The target is a bacterial protein containing a FeoA-like domain, a fold associated with ferrous iron transport.

Target sequence: MFGQQGLSHHVGHEPPTMSSPPVKGFPLMMADEGAHLRIVALHGGKGLTTRLTELGLNVGSEVRVLQRQGGGLLIARGESRIALGGGMAAKIQVAPLG

The starting design is a 91-residue minibinder: DPEDSFKELKDIIIEGFEYAVDSKSPERRKFFEEIKKLLKKKKSIEKIDAKDFLKIADEVSKDDPELKKKVKKFVERLLEYIRAFKKADEQ

A model of the two together, with the target as the first chain:
Amino acid sequence: MFGQQGLSHHVGHEPPTMSSPPVKGFPLMMADEGAHLRIVALHGGKGLTTRLTELGLNVGSEVRVLQRQGGGLLIARGESRIALGGGMAAKIQVAPLG
Amino acid sequence: DPEDSFKELKDIIIEGFEYAVDSKSPERRKFFEEIKKLLKKKKSIEKIDAKDFLKIADEVSKDDPELKKKVKKFVERLLEYIRAFKKADEQ
């Protein structure tokens, strides 16, 4: 039962700092199917941010990539399944959970 | 603003690859390093050409035809991402 979740869940969230750059993580659109991720940054303007907020997707949200779909992604947030176009997925930065 | 967008694209790709470079594959790590070098040299998104990425794919996979196929599929994904990023900025 005891997994590898202790590596980055200590005090401070990311104790082995990678020089705390302004952008942390990688593009959601580059994530593999099945990846379990947390949103760490949004690189779009207010229009994108508003649309993502309406979908329940914010910095800190946990998502899982279900499949790639014609240039975009189908992701899960909790019980919800959300289809993201490639443009939205390209502007979302994520980091692996754990 | 195409120059700001291109800088953002490069930063995302370069830092994202560095974050993900804990890859178990030395060939994937080498591929990521060469892509980072290429992107640092480019001045605009229009200067990014599929041939540049395919050349890198060939160089890092020249000893293994099956690896070449996998790396080239990754190049296709990267190009698709770059096009999607550019389209998102045009909205």
């Amino acid at each position: 039962m005891f997994g590898q979740q202790g590596l980055s869940h200590h005090v401070g969230h990311e104790p082995p700092t990678m020089s705390s750059p302004p952008v942390k993580g990688f593009p959601l659109m580059m994530a593999d199917e099945g990846a379990h991720l947390r949103i760490v940054a949004l690189h779009g303007g207010k229009g994108l941010t508003t649309r993502l907020t309406e979908l329940g997707l914010n910095v800190g949200s946990e998502v899982r990539v279900l499949q790639r779909q014609g240039g975009g992604l189908l992701i899960a947030r909790g019980e919800s399944r959300i289809a993201l176009g490639g443009g939205m997925a390209a502007k979302i930065q994520v980091a692996p959970l754990g | 603003d195409p120059e700001d967008s291109f800088k953002e694209l490069k930063d995302i790709i370069i830092e994202g690859f560095e974050y993900a470079v804990d890859s178990k594959s030395p060939e994937r790590r080498k591929f990521f390093e060469e892509i980072k070098k290429l992107l640092k040299k480019k001045k605009s998104i229009e200067k990014i050409d599929a041939k540049d990425f395919l050349k890198i794919a060939d160089e890092v996979s020249k000893d293994d035809p099956e690896l070449k196929k996998k790396v080239k599929k990754f190049v296709e994904r990267l190009l698709e991402y770059i096009r999607a990023f550019k389209k998102a900025d045009e909205q």

It sits on the target through helices 1 and 4. Helix 1 lies along the target's loop around Gly25 and Pro27 and reaches its His43. Helix 4 covers the target's Met29 and Met30, with salt bridges to its Asp32 and Lys91. All structures and binding outcomes here are computer predictions, not measurements. Mutations are always in the binder, and each design is built on and compared with the best design so far.

Problem: Ala20 in helix 1 has no steady target contact, while Glu80 in helix 4 packs on target Met29 and hydrogen-bonds to the target's Gly71 backbone. Is Ala20Leu + Glu80Ala predicted to be harmful or helpful?

Solution: Very helpful, apparently, and both mutations carry forward. The binder shifts, Leu20 packs on target Phe26 and Met30, and Ala80 only grazes Met29. The new hydrophobic contact may outweigh the lost hydrogen bond.

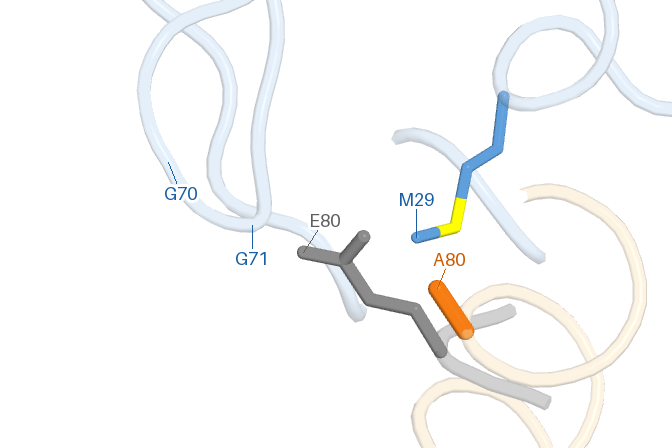
Glu80Ala near target Met29 and Gly71, with the old side chain gray, the new one orange and target residues blue. These views use one predicted model apiece and draw its polar contacts as dashes; the text follows the consensus of the predictions, so the two can differ.

Problem: In helix 1, Glu8 hydrogen-bonds to target His43, and Ile12 rests on target Pro27, His43 and Gln93. Is Glu8Ala + Ile12Leu expected to be affinity-enhancing or affinity-reducing?

Solution: Expected to be strongly reducing. Alanine cannot make the hydrogen bond, and Leu12 no longer reaches Pro27. Either loss could loosen this end of the helix.

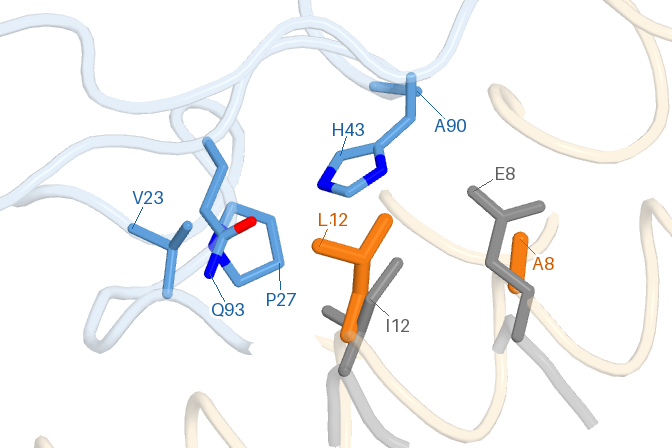
Glu8Ala + Ile12Leu with target Pro27, His43 and Gln93.

Problem: Arg28 in helix 2 forms a salt bridge with target Asp32, and Phe85 in helix 4 leans on target Lys91. Would Arg28Gln + Phe85Tyr likely compromise the binder's hold?

Solution: Unlikely; the predicted hold tightens, and both mutations are kept. Gln28 leaves the interface, while Tyr85 stays on Lys91. A hydroxyl may suit that polar neighbour, but the contacts do not explain the gain.

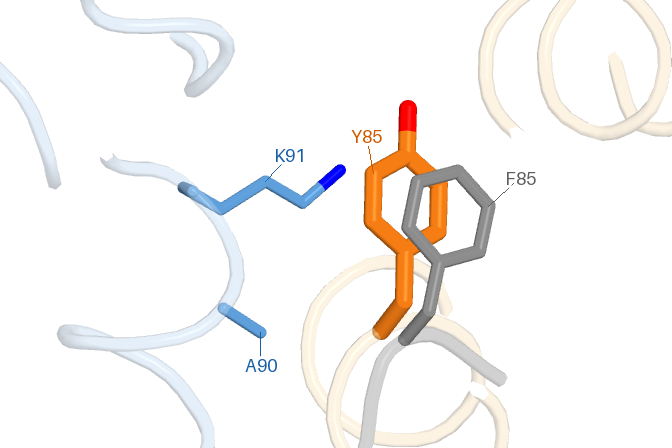
Phe85Tyr beside target Ala90 and Lys91.

Problem: Leu20 covers target Phe26 and Met30, and Ala84 in helix 4 sits against target Met29 and Gly86. Is Leu20Ala + Ala84Phe predicted to harm or help?

Solution: Very harmful, apparently, and no reliable binding arrangement emerges. Alanine removes hydrophobic surface at 20, while a ring at 84 may not fit.

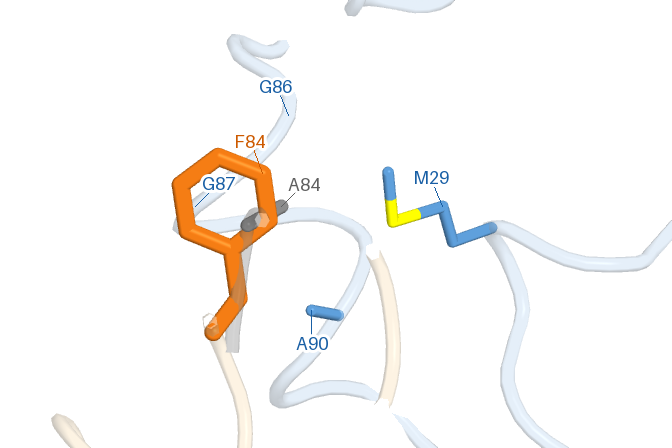
Ala84Phe near target Met29, Gly86 and Gly87.

Problem: Leu20 packs on target Phe26 and Met30, and Tyr81 in helix 4 on target Pro27, Met29 and Ala90. Is Leu20Met + Tyr81Leu expected to enhance or reduce affinity?

Solution: Expected to reduce it. Both replacements keep those partners, and Leu81 adds Met30. Touching the same residues may not reproduce the fit of a branched leucine or a flat ring.

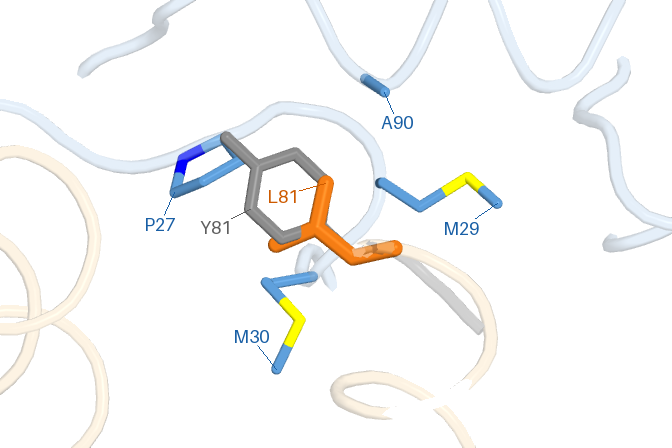
Tyr81Leu among target Pro27, Met29, Met30 and Ala90.

Problem: Glu15 in helix 1 skims target Val23, Lys24 and Gly25, while Leu78 in helix 4 meets target Met30. Would Glu15Asp + Leu78Phe likely weaken the hold?

Solution: Yes, a weaker hold is predicted. The shorter Asp15 only brushes Gly25, and Phe78 hardly reaches Met30, suggesting that the ring fits poorly there.

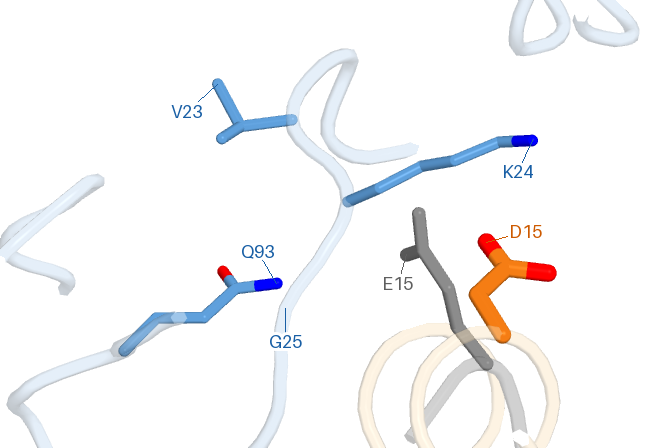
Glu15Asp beside target Val23, Lys24 and Gly25.

Problem: In helix 4, Arg77 pairs with target Asp32 and lies against the like-charged target Arg68. Ala88 rests on target Gly87 and Lys91. Is Arg77Gln + Ala88Asp predicted to be harmful or helpful?

Solution: Very harmful, apparently. Neutral Gln77 loses the salt bridge, Asp88 scarcely touches Lys91, and binder Asp89 loses its own bridge to that lysine. Losing two charge pairs probably outweighs any relief from repulsion.

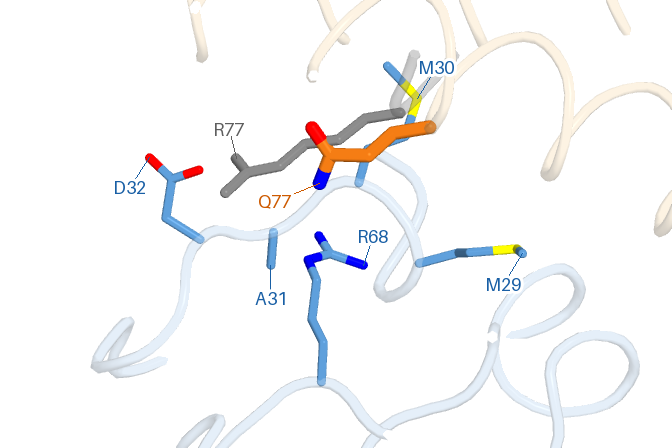
Arg77Gln near target Asp32 and Arg68.

Problem: Arg77 bridges to target Asp32, and Tyr81 covers target Pro27, Met29 and Ala90. Is Arg77Gln + Tyr81Leu expected to be affinity-enhancing or affinity-reducing?

Solution: Expected to be sharply reducing. Leu81 keeps its partners, Gln77 moves onto target Met30, and binder Lys73 takes over Asp32. That substitute bridge seems not to compensate for the arginine and ring together.

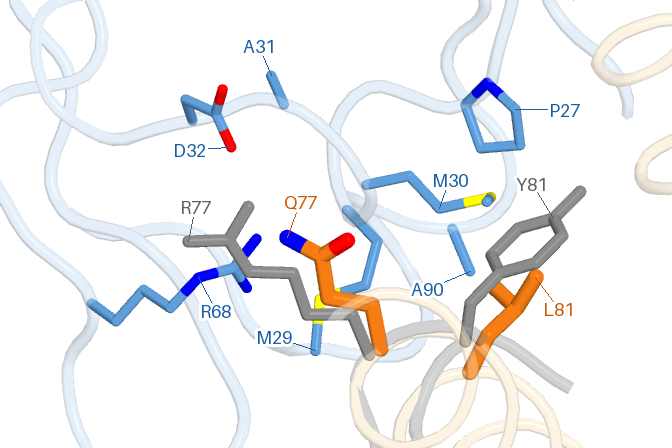
Arg77Gln + Tyr81Leu with target Pro27, Met29, Asp32 and Arg68.

Problem: Gly16 in helix 1 lightly touches target Gly25 and Phe26, while Tyr81 lies on target Pro27, Met29 and Ala90. Would Gly16Thr + Tyr81Leu likely compromise the hold?

Solution: Yes, severely, by prediction. Thr16 meets target Phe26, Pro27 and Met30, but Leu81 and binder Ala84 both lose Met29. A side chain at 16 may wedge the surfaces apart.

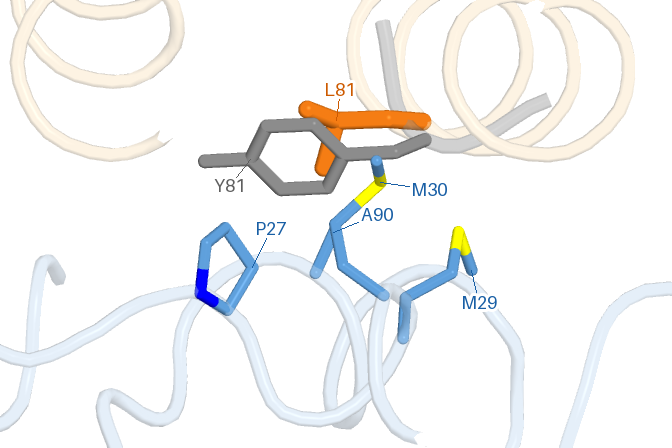
Tyr81Leu near target Pro27, Met29 and Ala90.

Problem: In helix 4, Phe74 packs on target Met30, and Tyr81 on target Pro27, Met29 and Ala90. Is Phe74Ile + Tyr81Ile predicted to harm or help?

Solution: Very harmful, apparently. Ile74 loses steady contact, although Ile81 keeps its partners and adds Met30. Isoleucine probably lacks the reach and broad face of these rings.

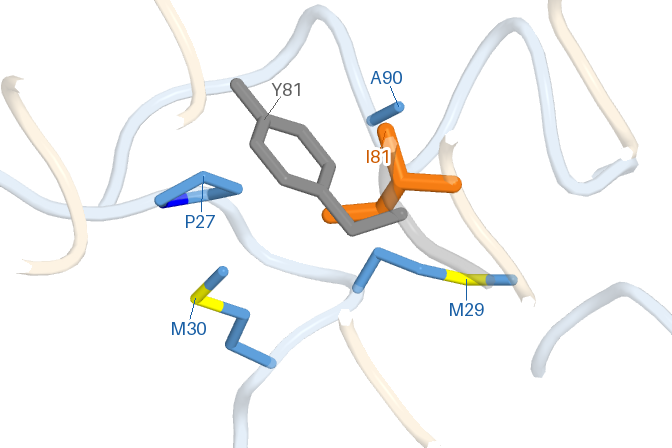
Tyr81Ile among target Pro27, Met29, Met30 and Ala90.

Problem: Ile12 touches target Pro27 and His43, and Arg77 pairs with target Asp32. Is Ile12Thr + Arg77Ile expected to raise or lower affinity?

Solution: Expected to lower it. Thr12 retains only Pro27, and binder Glu8 loses its hydrogen bond to His43. Ile77 packs on target Met30, Asp32 and Arg68, but a hydrocarbon probably suits those two charges poorly, even with binder Lys73 bridging to Asp32.

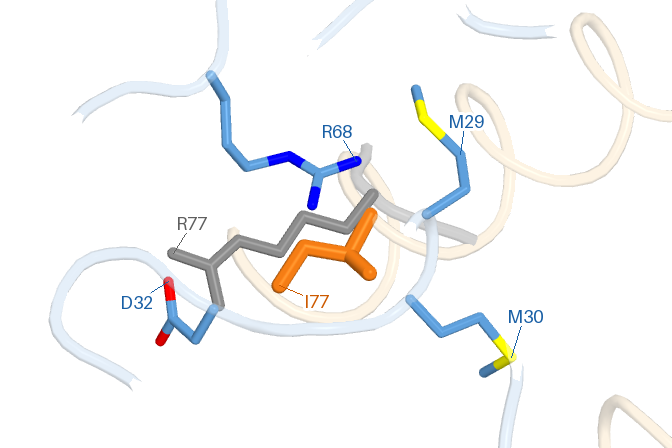
Arg77Ile near target Met30, Asp32 and Arg68, with the old binder laid onto the new pose.

Problem: Tyr19 in helix 1 spans target Lys24, Gly25, Phe26 and Pro96 and hydrogen-bonds to the Lys24 backbone. Phe74 rests on target Met30. Would Tyr19Arg + Phe74Tyr likely loosen the hold?

Solution: Yes, it likely loosens. Arg19 keeps only Gly25, and Tyr74 just grazes Met30. Both sites may prefer less polar side chains than these.

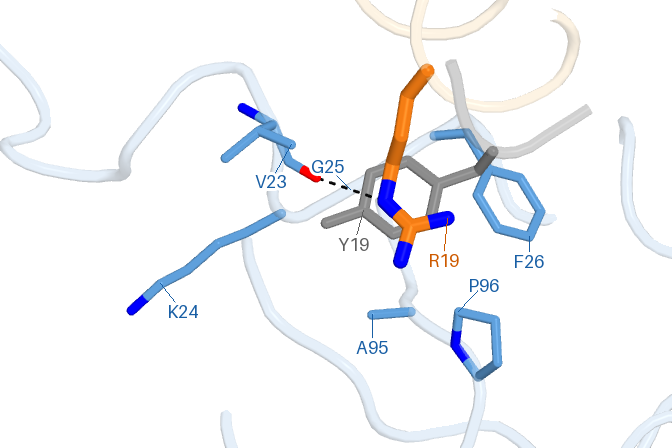
Tyr19Arg beside target Lys24, Gly25, Phe26 and Pro96.

Problem: Tyr81 covers target Pro27, Met29 and Ala90, and Ala88 meets target Gly87 and Lys91. Is Tyr81Glu + Ala88Val predicted to be harmful or helpful?

Solution: Very harmful, apparently. The binder shifts, and Glu81 hydrogen-bonds to the Gly87 backbone but abandons Pro27 and Ala90. Val88 makes only glancing contact. A charge on this hydrophobic patch is probably costly, and valine may be too bulky.

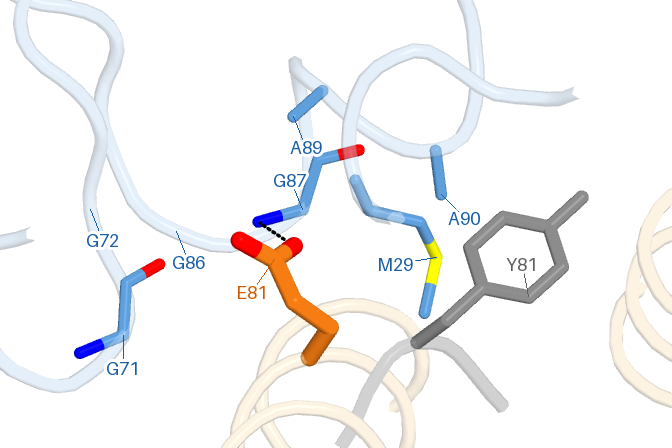
Tyr81Glu near target Met29, Gly87 and Ala90.

Problem: In helix 4, Glu76 has no steady target contact, and Leu78 touches target Met30. Is Glu76Arg + Leu78Gln expected to be affinity-enhancing or affinity-reducing?

Solution: Expected to be enhancing, so both mutations carry forward. Arg76 stays off the target, Gln78 still packs on Met30, and binder Tyr19 loses its backbone hydrogen bond. The contacts leave this gain unexplained.

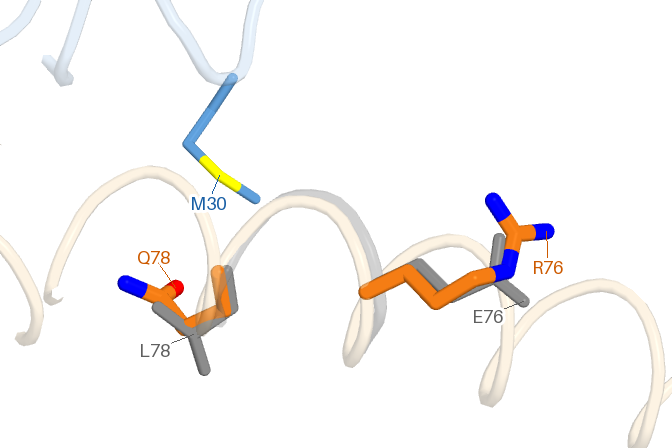
Glu76Arg + Leu78Gln with target Met30.

Problem: Asp11 in helix 1 makes no lasting target contact, while Tyr19 packs on target Lys24, Gly25, Phe26 and Pro96. Would Asp11Glu + Tyr19Met likely compromise the hold?

Solution: Yes, likely by a wide margin. Glu11 remains out of contact, and Met19 keeps every partner and adds target Ala95. The contacts give no clear reason, though a flexible chain may support the loop less well than a ring.

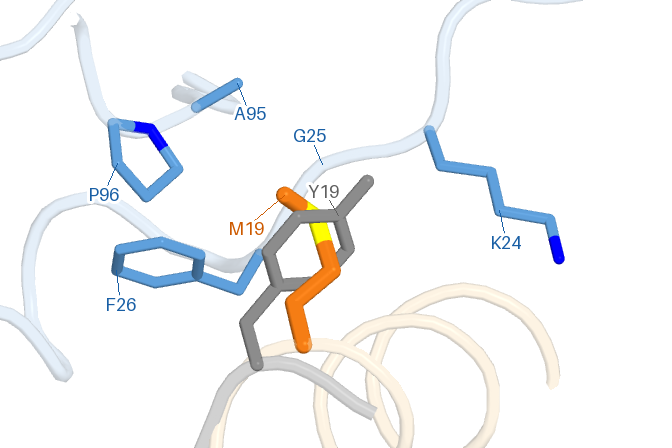
Tyr19Met among target Lys24, Phe26, Ala95 and Pro96.

Problem: Phe74 lies on target Met30, and Ala88 on target Gly87 and Lys91. Is Phe74Ile + Ala88Thr predicted to harm or help?

Solution: Very harmful, apparently. The binder shifts, Ile74 again loses contact, and Thr88 keeps only Gly87. Position 74 seems to need reach and position 88 compactness.

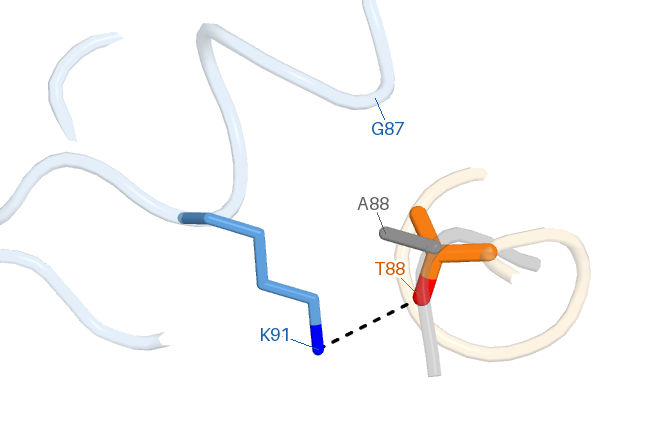
Ala88Thr beside target Gly87 and Lys91.

Problem: Gly16 skims target Gly25 and Phe26, while Arg77 packs on target Met30 and Arg68 and pairs with target Asp32. Is Gly16Tyr + Arg77Tyr expected to enhance or reduce affinity?

Solution: Expected to reduce it greatly, with no dependable pose predicted. A ring at 16 probably crowds the target loop, and tyrosine at 77 cannot form a salt bridge.

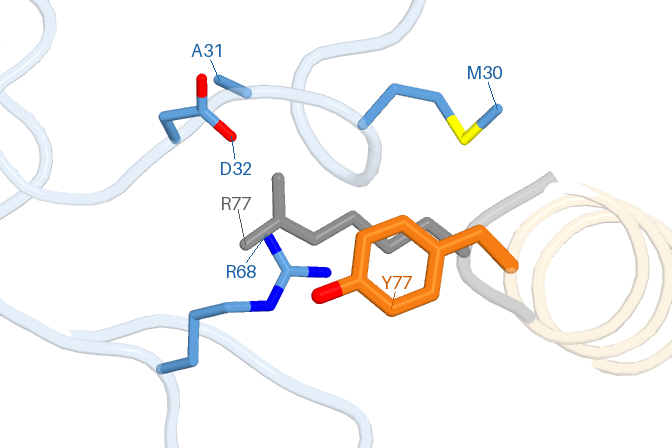
Arg77Tyr near target Met30, Asp32 and Arg68.

Problem: Glu15 now forms a salt bridge with target Lys24, and Gly16 brushes target Gly25 and Phe26. Would Glu15Tyr + Gly16Ser likely weaken the hold?

Solution: Yes, it likely weakens. Tyr15 trades the bridge for packing on target Val23, while Ser16 meets Phe26. The lost charge may matter, and even serine may be too large.

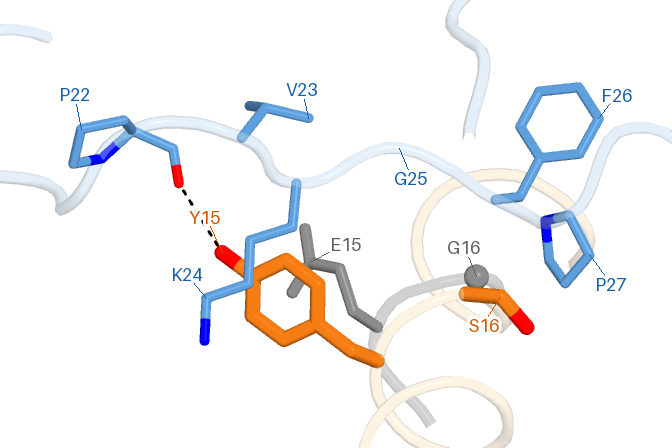
Glu15Tyr + Gly16Ser along target Val23, Lys24, Gly25 and Phe26.

Problem: Tyr19 covers target Lys24, Gly25, Phe26 and Pro96, and Tyr85 rests on target Ala90 and Lys91. Is Tyr19Phe + Tyr85Phe predicted to be harmful or helpful?

Solution: Very harmful, apparently, and the binder finds no convincing placement. Only two hydroxyls are removed, so one or both seem important, although neither shows a hydrogen bond to the target beforehand.

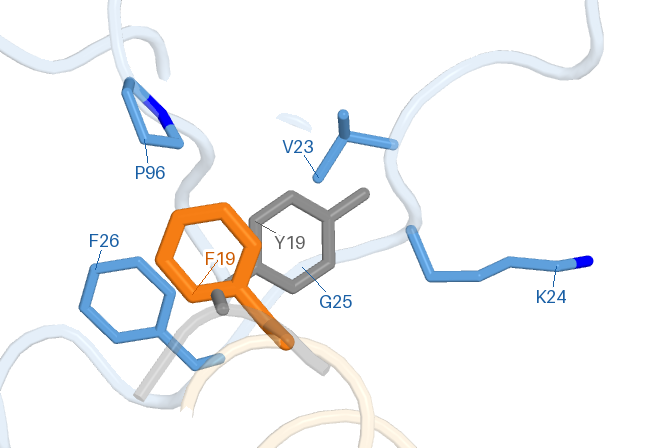
Tyr19Phe near target Lys24, Gly25, Phe26 and Pro96.

The best design overall carries Ala20Leu + Arg28Gln + Glu76Arg + Leu78Gln + Glu80Ala + Phe85Tyr. It is predicted to bind far better than the start, with a confidently modelled interface.

Final sequence: DPEDSFKELKDIIIEGFEYLVDSKSPEQRKFFEEIKKLLKKKKSIEKIDAKDFLKIADEVSKDDPELKKKVKKFVRRQLAYIRAYKKADEQ

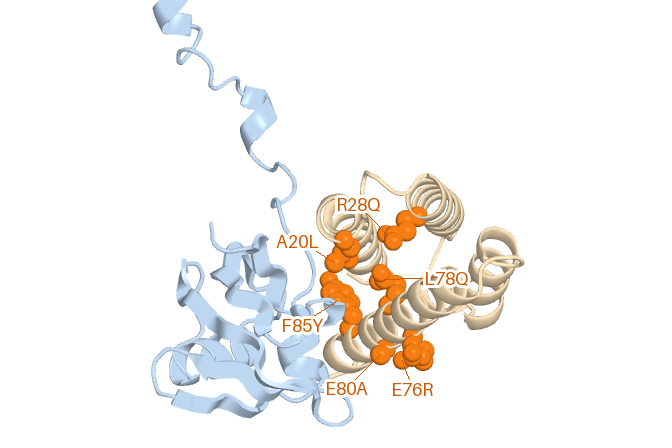
The final complex, with the target pale blue, the binder pale orange and the side chains that differ from the start as orange spheres.

Because mutations came in pairs, individual preferences remain inferences. The predictions favor hydrophobic cover for the target's Phe26, Pro27, Met29 and Met30, supplied by binder Ile12, Leu20, Phe74 and Tyr81, with glutamine accepted at 78. They also favor tyrosine at binder positions 19 and 85, against the target's Lys24 loop and Lys91. Around this core, binder Glu8 meets target His43, and binder Glu15, Arg77 and Asp89 pair with target Lys24, Asp32 and Lys91 respectively.

The predictions favor keeping binder Gly16, Ala84 and Ala88 small, where the helices approach target glycines. They disfavor adding bulk there, replacing the interface rings with aliphatic or charged side chains, and removing the charge at 77, even when a replacement touches more of the target.